Antibody mutations against a cyanobacterial GATA-type domain

The surface covered by the binder is a patch of strands and loops with a short stretch of helix, on a GATA-type domain-containing protein from Cyanobacteriota. The binder is an antibody Fv. Every structure and every binding effect described here is computed, and none is measured.

Target sequence: MLVILQNEQLLSTEKVCNGCLMANHGGTPRWQKGKLGCGQCLGKSGQNQPMIYQCQMGFHLVNIE

Starting Fv: VH: QVQLVQSGAEVKKPGSSVKVSCKASGGTLGRNKVSWVRQAPGQGLEWMGWIAPAAGITNYAQKFQGRVIITADESSNTAYMELNSLKSEDTAVYYCAKHELLYDPDNPDSFVVAPAIWGQGTMVTVSS VL: DIVLTQTPLSLPVSLGDQASISCRSSQSLLNIIGKDLFHWYLQKPGQSPKLLIYKVSNRFSGVPDRFSGSGSGTDFTLKISRVEAEDLGVYFCSQESIYDTYTFGAGTKLELK

Numbering runs sequentially along each chain and follows no antibody scheme. Binder residues are marked VH or VL, and unmarked residues belong to the target. Each design is made from the best one so far, called the working design, and compared with it. The starting Fv has no reliable modeled position on the target.

Design 1. The VH D109→L/S110→G mutant, changed in CDR-H3, looks like a wash for predicted binding. The pair removes a negative charge, adds a greasy side chain and probably loosens the loop. The Fv is not reliably placed before or after, so there are no contacts to interpret. Neither mutation is kept.

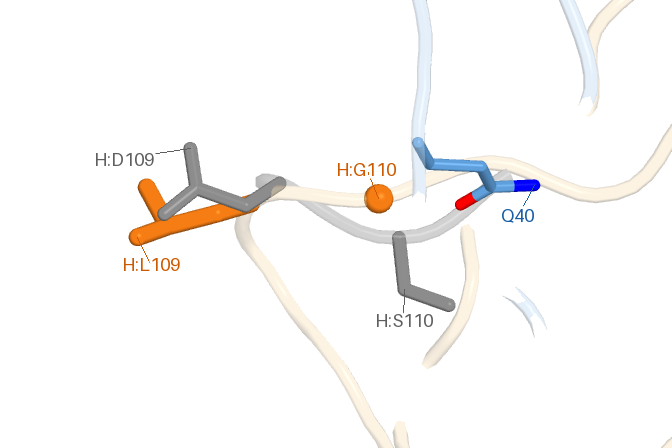
VH D109→L/S110→G is shown with target Q40, with old side chains in gray, new ones in orange and target residues in blue. Dashes in these pictures mark polar contacts in a single prediction; the description keeps to bonds found in a majority of the models.

Design 2. As a result of VH L101→Y, also in CDR-H3, predicted affinity is neither gained nor lost. Tyrosine offers a ring and a hydroxyl in place of a branched aliphatic group, but the Fv still finds no definite position. Leucine stays.

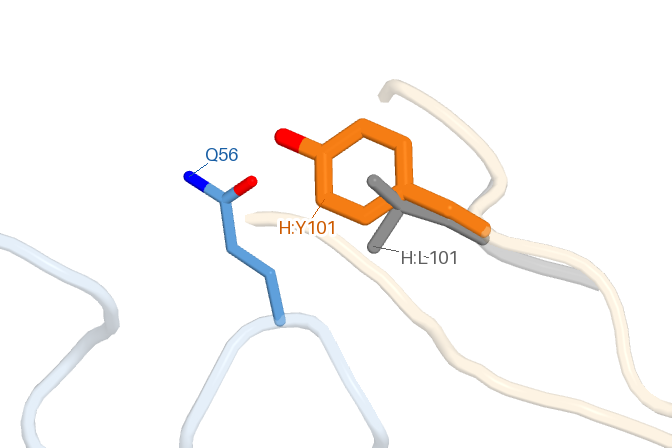
VH L101→Y is shown with target Q56.

Design 3. With VH V113→D in CDR-H3, the Fv likely ranks below the working design as a binder. Neither version docks convincingly, so contacts cannot explain the drop. One possibility is that the site becomes enclosed on binding, which would make a carboxylate costly to strip of water. Valine stays.

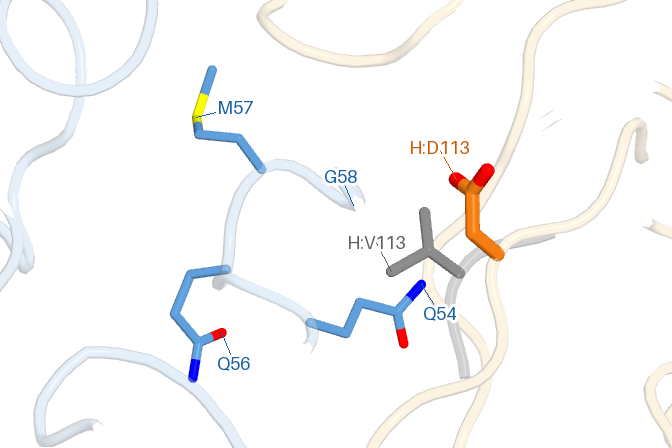
VH V113→D is shown with target Q54, Q56, M57 and G58.

Design 4. Next is VH L101→S, and the predicted call is no change in binding. A small polar residue fares much as the large aromatic did. With the complex still undefined, that says little about what the position would need in a formed interface. The mutation is not kept.

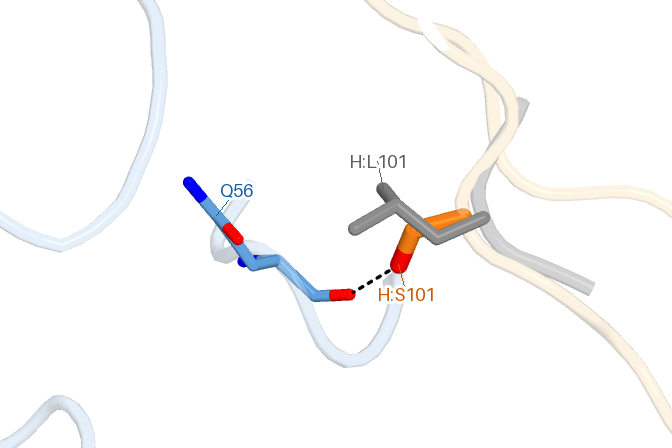
VH L101→S is shown with target Q56.

Design 5. What is modeled here is VH Y103→N in CDR-H3, and it appears to leave binding unaffected. Trading the ring for a short amide yields no trustworthy placement, and so no contacts to compare. The starting Fv remains the working design.

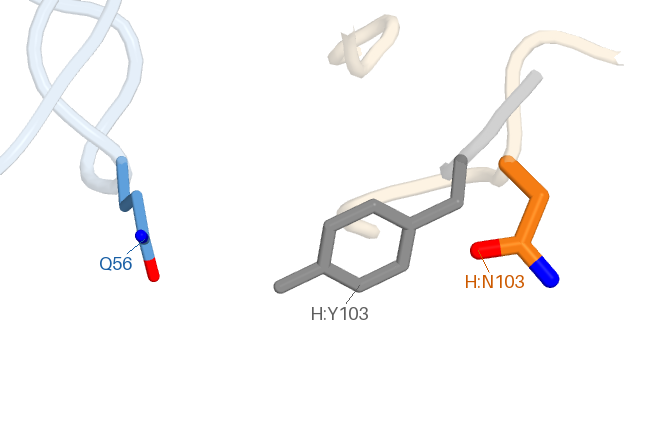
VH Y103→N is shown with target Q56.

Design 6. VH K33→I in CDR-H1 takes predicted binding down from the working design. A flexible side chain with a charged, hydrogen-bonding tip gives way to a stiff nonpolar one. Losing that tip may matter, but both complexes are too uncertain to show a cause. Lysine stays.

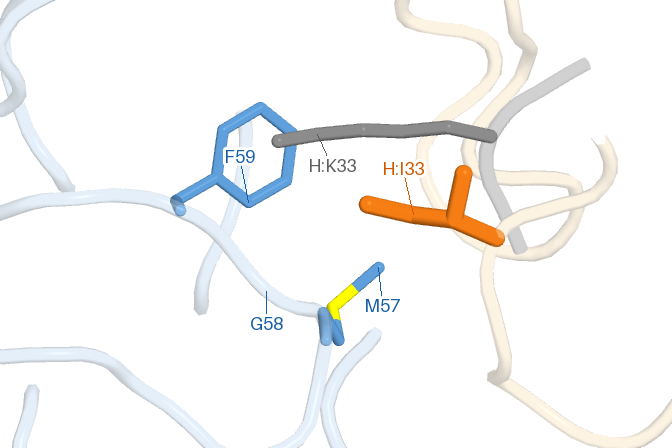
VH K33→I is shown with target M57, G58 and F59.

Design 7. The VL D100→T mutant, changed in CDR-L3, looks like an improvement in predicted binding. The Fv now takes a definite position where it had none, and the new threonine rests against H60. Threonine is neutral and carries a methyl group, so it plausibly sits against the histidine ring more comfortably than a strongly hydrated aspartate. This becomes the working design.

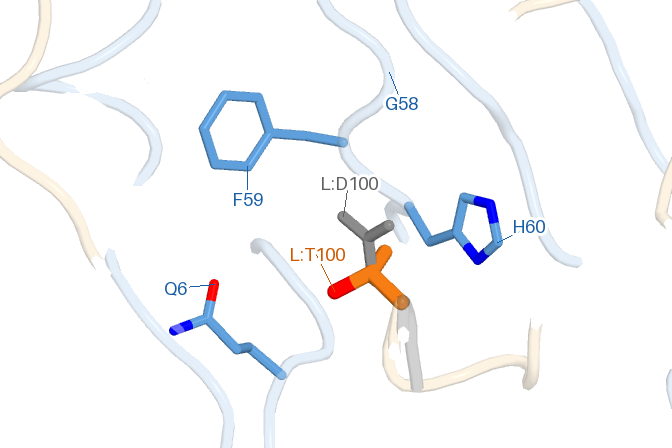
VL D100→T is shown with target Q6, G58, F59 and H60.

Design 8. As a result of VH N32→R/A52→Y, predicted affinity rises by a large margin. In CDR-H1, the asparagine only grazes Q56 and M57, whereas the longer arginine hydrogen-bonds to the Q56 backbone. In CDR-H2, the alanine meets F59 alone, while tyrosine spreads across V16, M57 and F59, a nonpolar patch well suited to a ring. Contacts of VH A55 with V16 and of VL I98 with L5 are lost. The new hydrogen bond and the wider packing could both contribute, but neither mutation is tested alone. Both enter the working design.

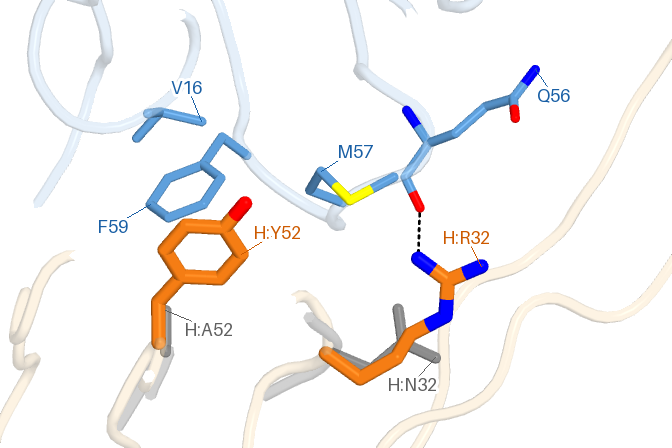
VH N32→R/A52→Y is shown with target V16, Q56, M57 and F59.

Design 9. With VH L101→F, the Fv likely ranks far below the working design as a binder. Leucine lies against Q56, and phenylalanine keeps that contact while also reaching M57. The contacts alone therefore do not explain the loss. A rigid ring may fit the space poorly even though it touches more of the target. Leucine stays.

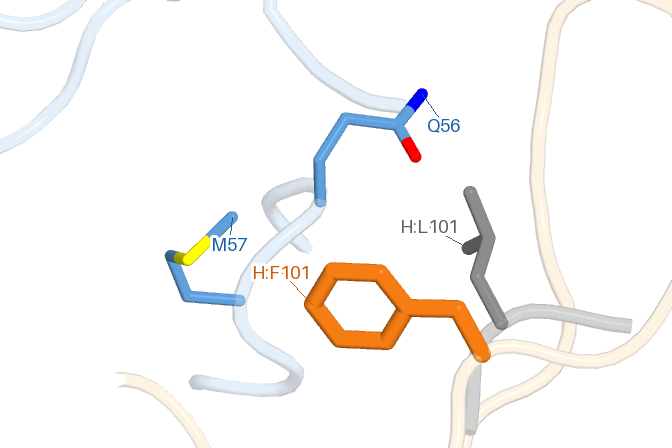
VH L101→F is shown with target Q56 and M57.

Design 10. Next is VH R31→W in CDR-H1, and the predicted call is sharply reduced binding. Arginine lies against G19 and hydrogen-bonds to its backbone. Tryptophan gives up both interactions and leans on L21, while VL I98 regains L5. The new nonpolar contacts seem a poor exchange for a long hydrogen-bond donor on this target loop. The mutation is dropped.

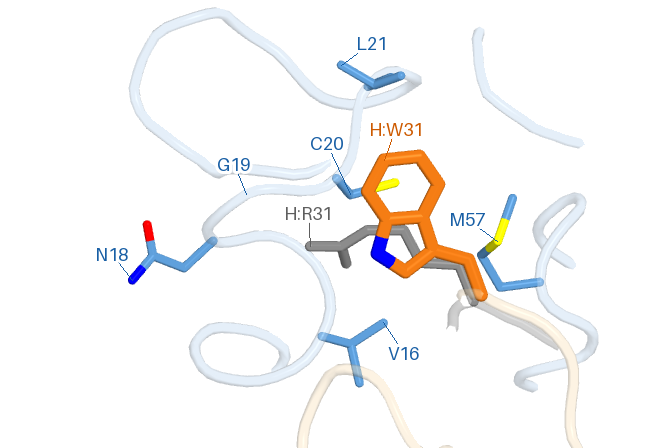
VH R31→W is shown with target V16, N18, G19, C20, L21 and M57.

Design 11. What is modeled here is VH L101→Y on the current working design, and it appears to impair binding severely. Leucine's contact with Q56 goes, along with any reliable placement of the Fv. The same mutation is neutral in design 2, probably because there is no settled interface there to disturb. Together with the phenylalanine result, this suggests that the formed interface has little room for a ring at this position. Leucine stays.

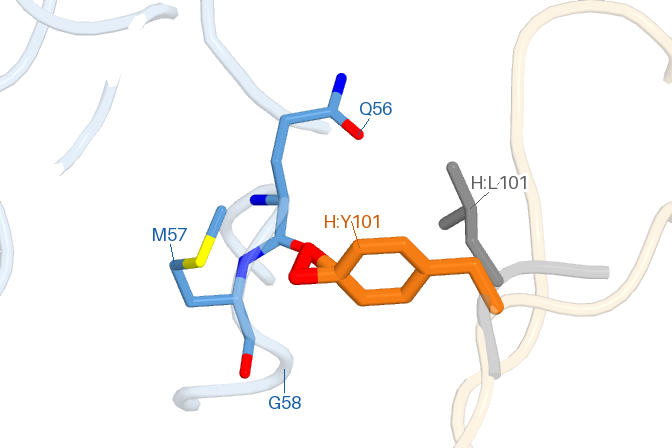
VH L101→Y is shown with target Q56, M57 and G58.

Design 12. VH Y52→R takes predicted binding far down from the working design. Tyrosine covers V16, M57 and F59, while the arginine variant no longer docks in a definite way. A flexible, charged side chain is presumably a poor partner for that greasy patch. This supports keeping tyrosine, though it does not apportion the gain in design 8.

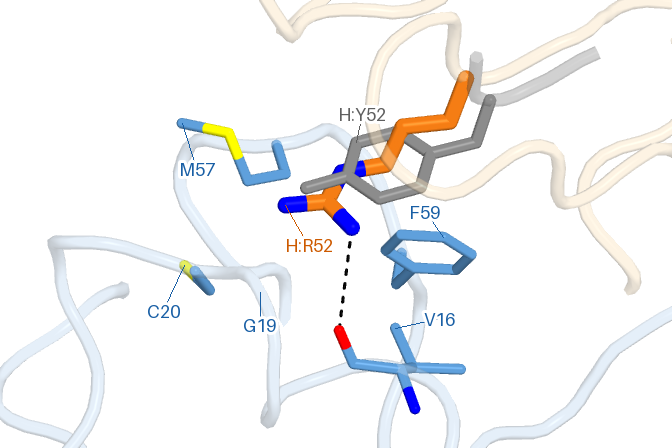
VH Y52→R is shown with target V16, G19, C20, M57 and F59.

Design 13. The VH K33→P mutant looks like a large step backward in predicted binding. Lysine hydrogen-bonds to the G58 backbone and lies along F59, and with proline the whole complex becomes uncertain. Proline may distort the loop, but like the isoleucine of design 6 it also lacks lysine's reach and donor group, which could account for both results. Lysine stays.

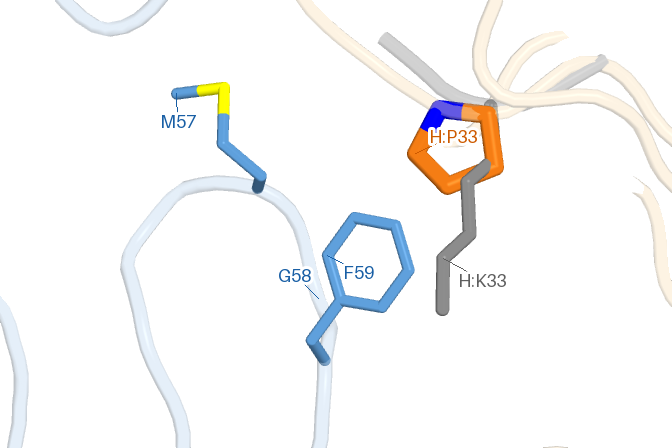
VH K33→P is shown with target M57, G58 and F59.

Design 14. As a result of VH R31→N, predicted affinity is lost. Asparagine gives up the hydrogen bond and packing at G19 and merely brushes M57. VH R32 also loses its bond to the Q56 backbone, and VH F111 comes away from G39 and Q40. Asparagine and tryptophan can both donate hydrogen bonds, so arginine's length, flexibility or charge probably matters as well. The mutation is dropped.

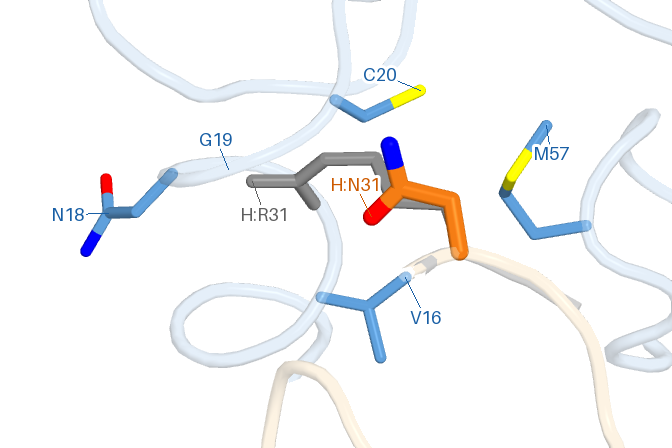
VH R31→N is shown with target V16, N18, G19, C20 and M57.

Design 15. With VH I57→L in CDR-H2, the Fv likely ranks above the working design as a binder. Both isomers sit against F59, so the local contact does not explain the gain. The differences appear in the light chain: VL E96 meets H60, VL I98 meets L5 and S45, and VL I32 loses a backbone-to-backbone hydrogen bond with S45. Moving the side-chain branch outward may let the Fv settle at a slightly different angle. Leucine is kept.

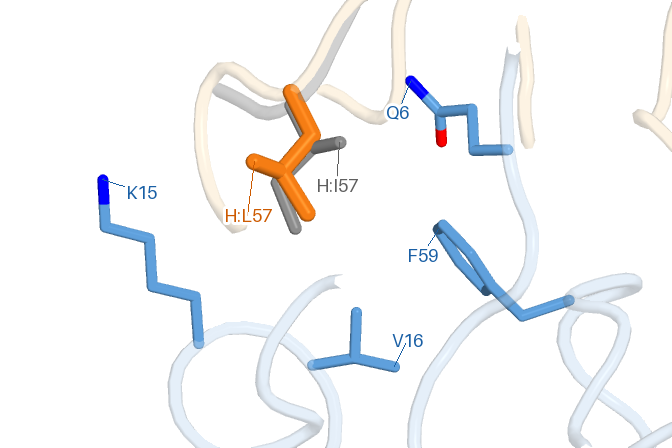
VH I57→L is shown with target Q6, K15, V16 and F59.

Design 15 is the best overall, carrying VH N32→R/A52→Y/I57→L and VL D100→T. It is predicted to bind far better than the starting Fv, and its modeled interface is well defined.

Final Fv: VH: QVQLVQSGAEVKKPGSSVKVSCKASGGTLGRRKVSWVRQAPGQGLEWMGWIYPAAGLTNYAQKFQGRVIITADESSNTAYMELNSLKSEDTAVYYCAKHELLYDPDNPDSFVVAPAIWGQGTMVTVSS VL: DIVLTQTPLSLPVSLGDQASISCRSSQSLLNIIGKDLFHWYLQKPGQSPKLLIYKVSNRFSGVPDRFSGSGSGTDFTLKISRVEAEDLGVYFCSQESIYTTYTFGAGTKLELK

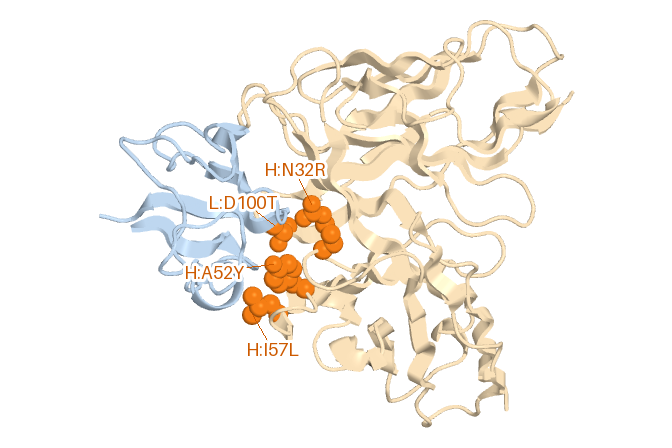
The final complex is shown with the target in pale blue, the Fv in pale orange and the side chains that differ from the start as orange spheres.

The predictions favor a binder built around the target segment from Q56 to H60 and the neighboring V16. They favor an aromatic at VH 52 over V16, M57 and F59, with leucine at VH 57 also against F59. They also favor long, basic hydrogen-bond donors in CDR-H1 that reach the target backbone. In the final model VH R31 bonds to V16 and N18 while lying against G19, VH R32 bonds to Q56, and VH K33 bonds to G58.

Around that core, the models prefer a neutral threonine at VL 100 against H60, leucine over an aromatic at VH 101 against Q56, and valine over aspartate at VH 113 against G58. VH F111 covers G39, Q40 and Q54 to Q56, while VH W50, VL I98 and VL Y99 between them cover L5 to E8, though none of these four is tested by mutation.

The predictions argue against rings at VH 101, arginine at VH 52, aspartate at VH 113 or VL 100, and shorter or nonpolar replacements for VH R31 and VH K33. Mutations that look harmless before the Fv has a settled position deserve a second test once it has one.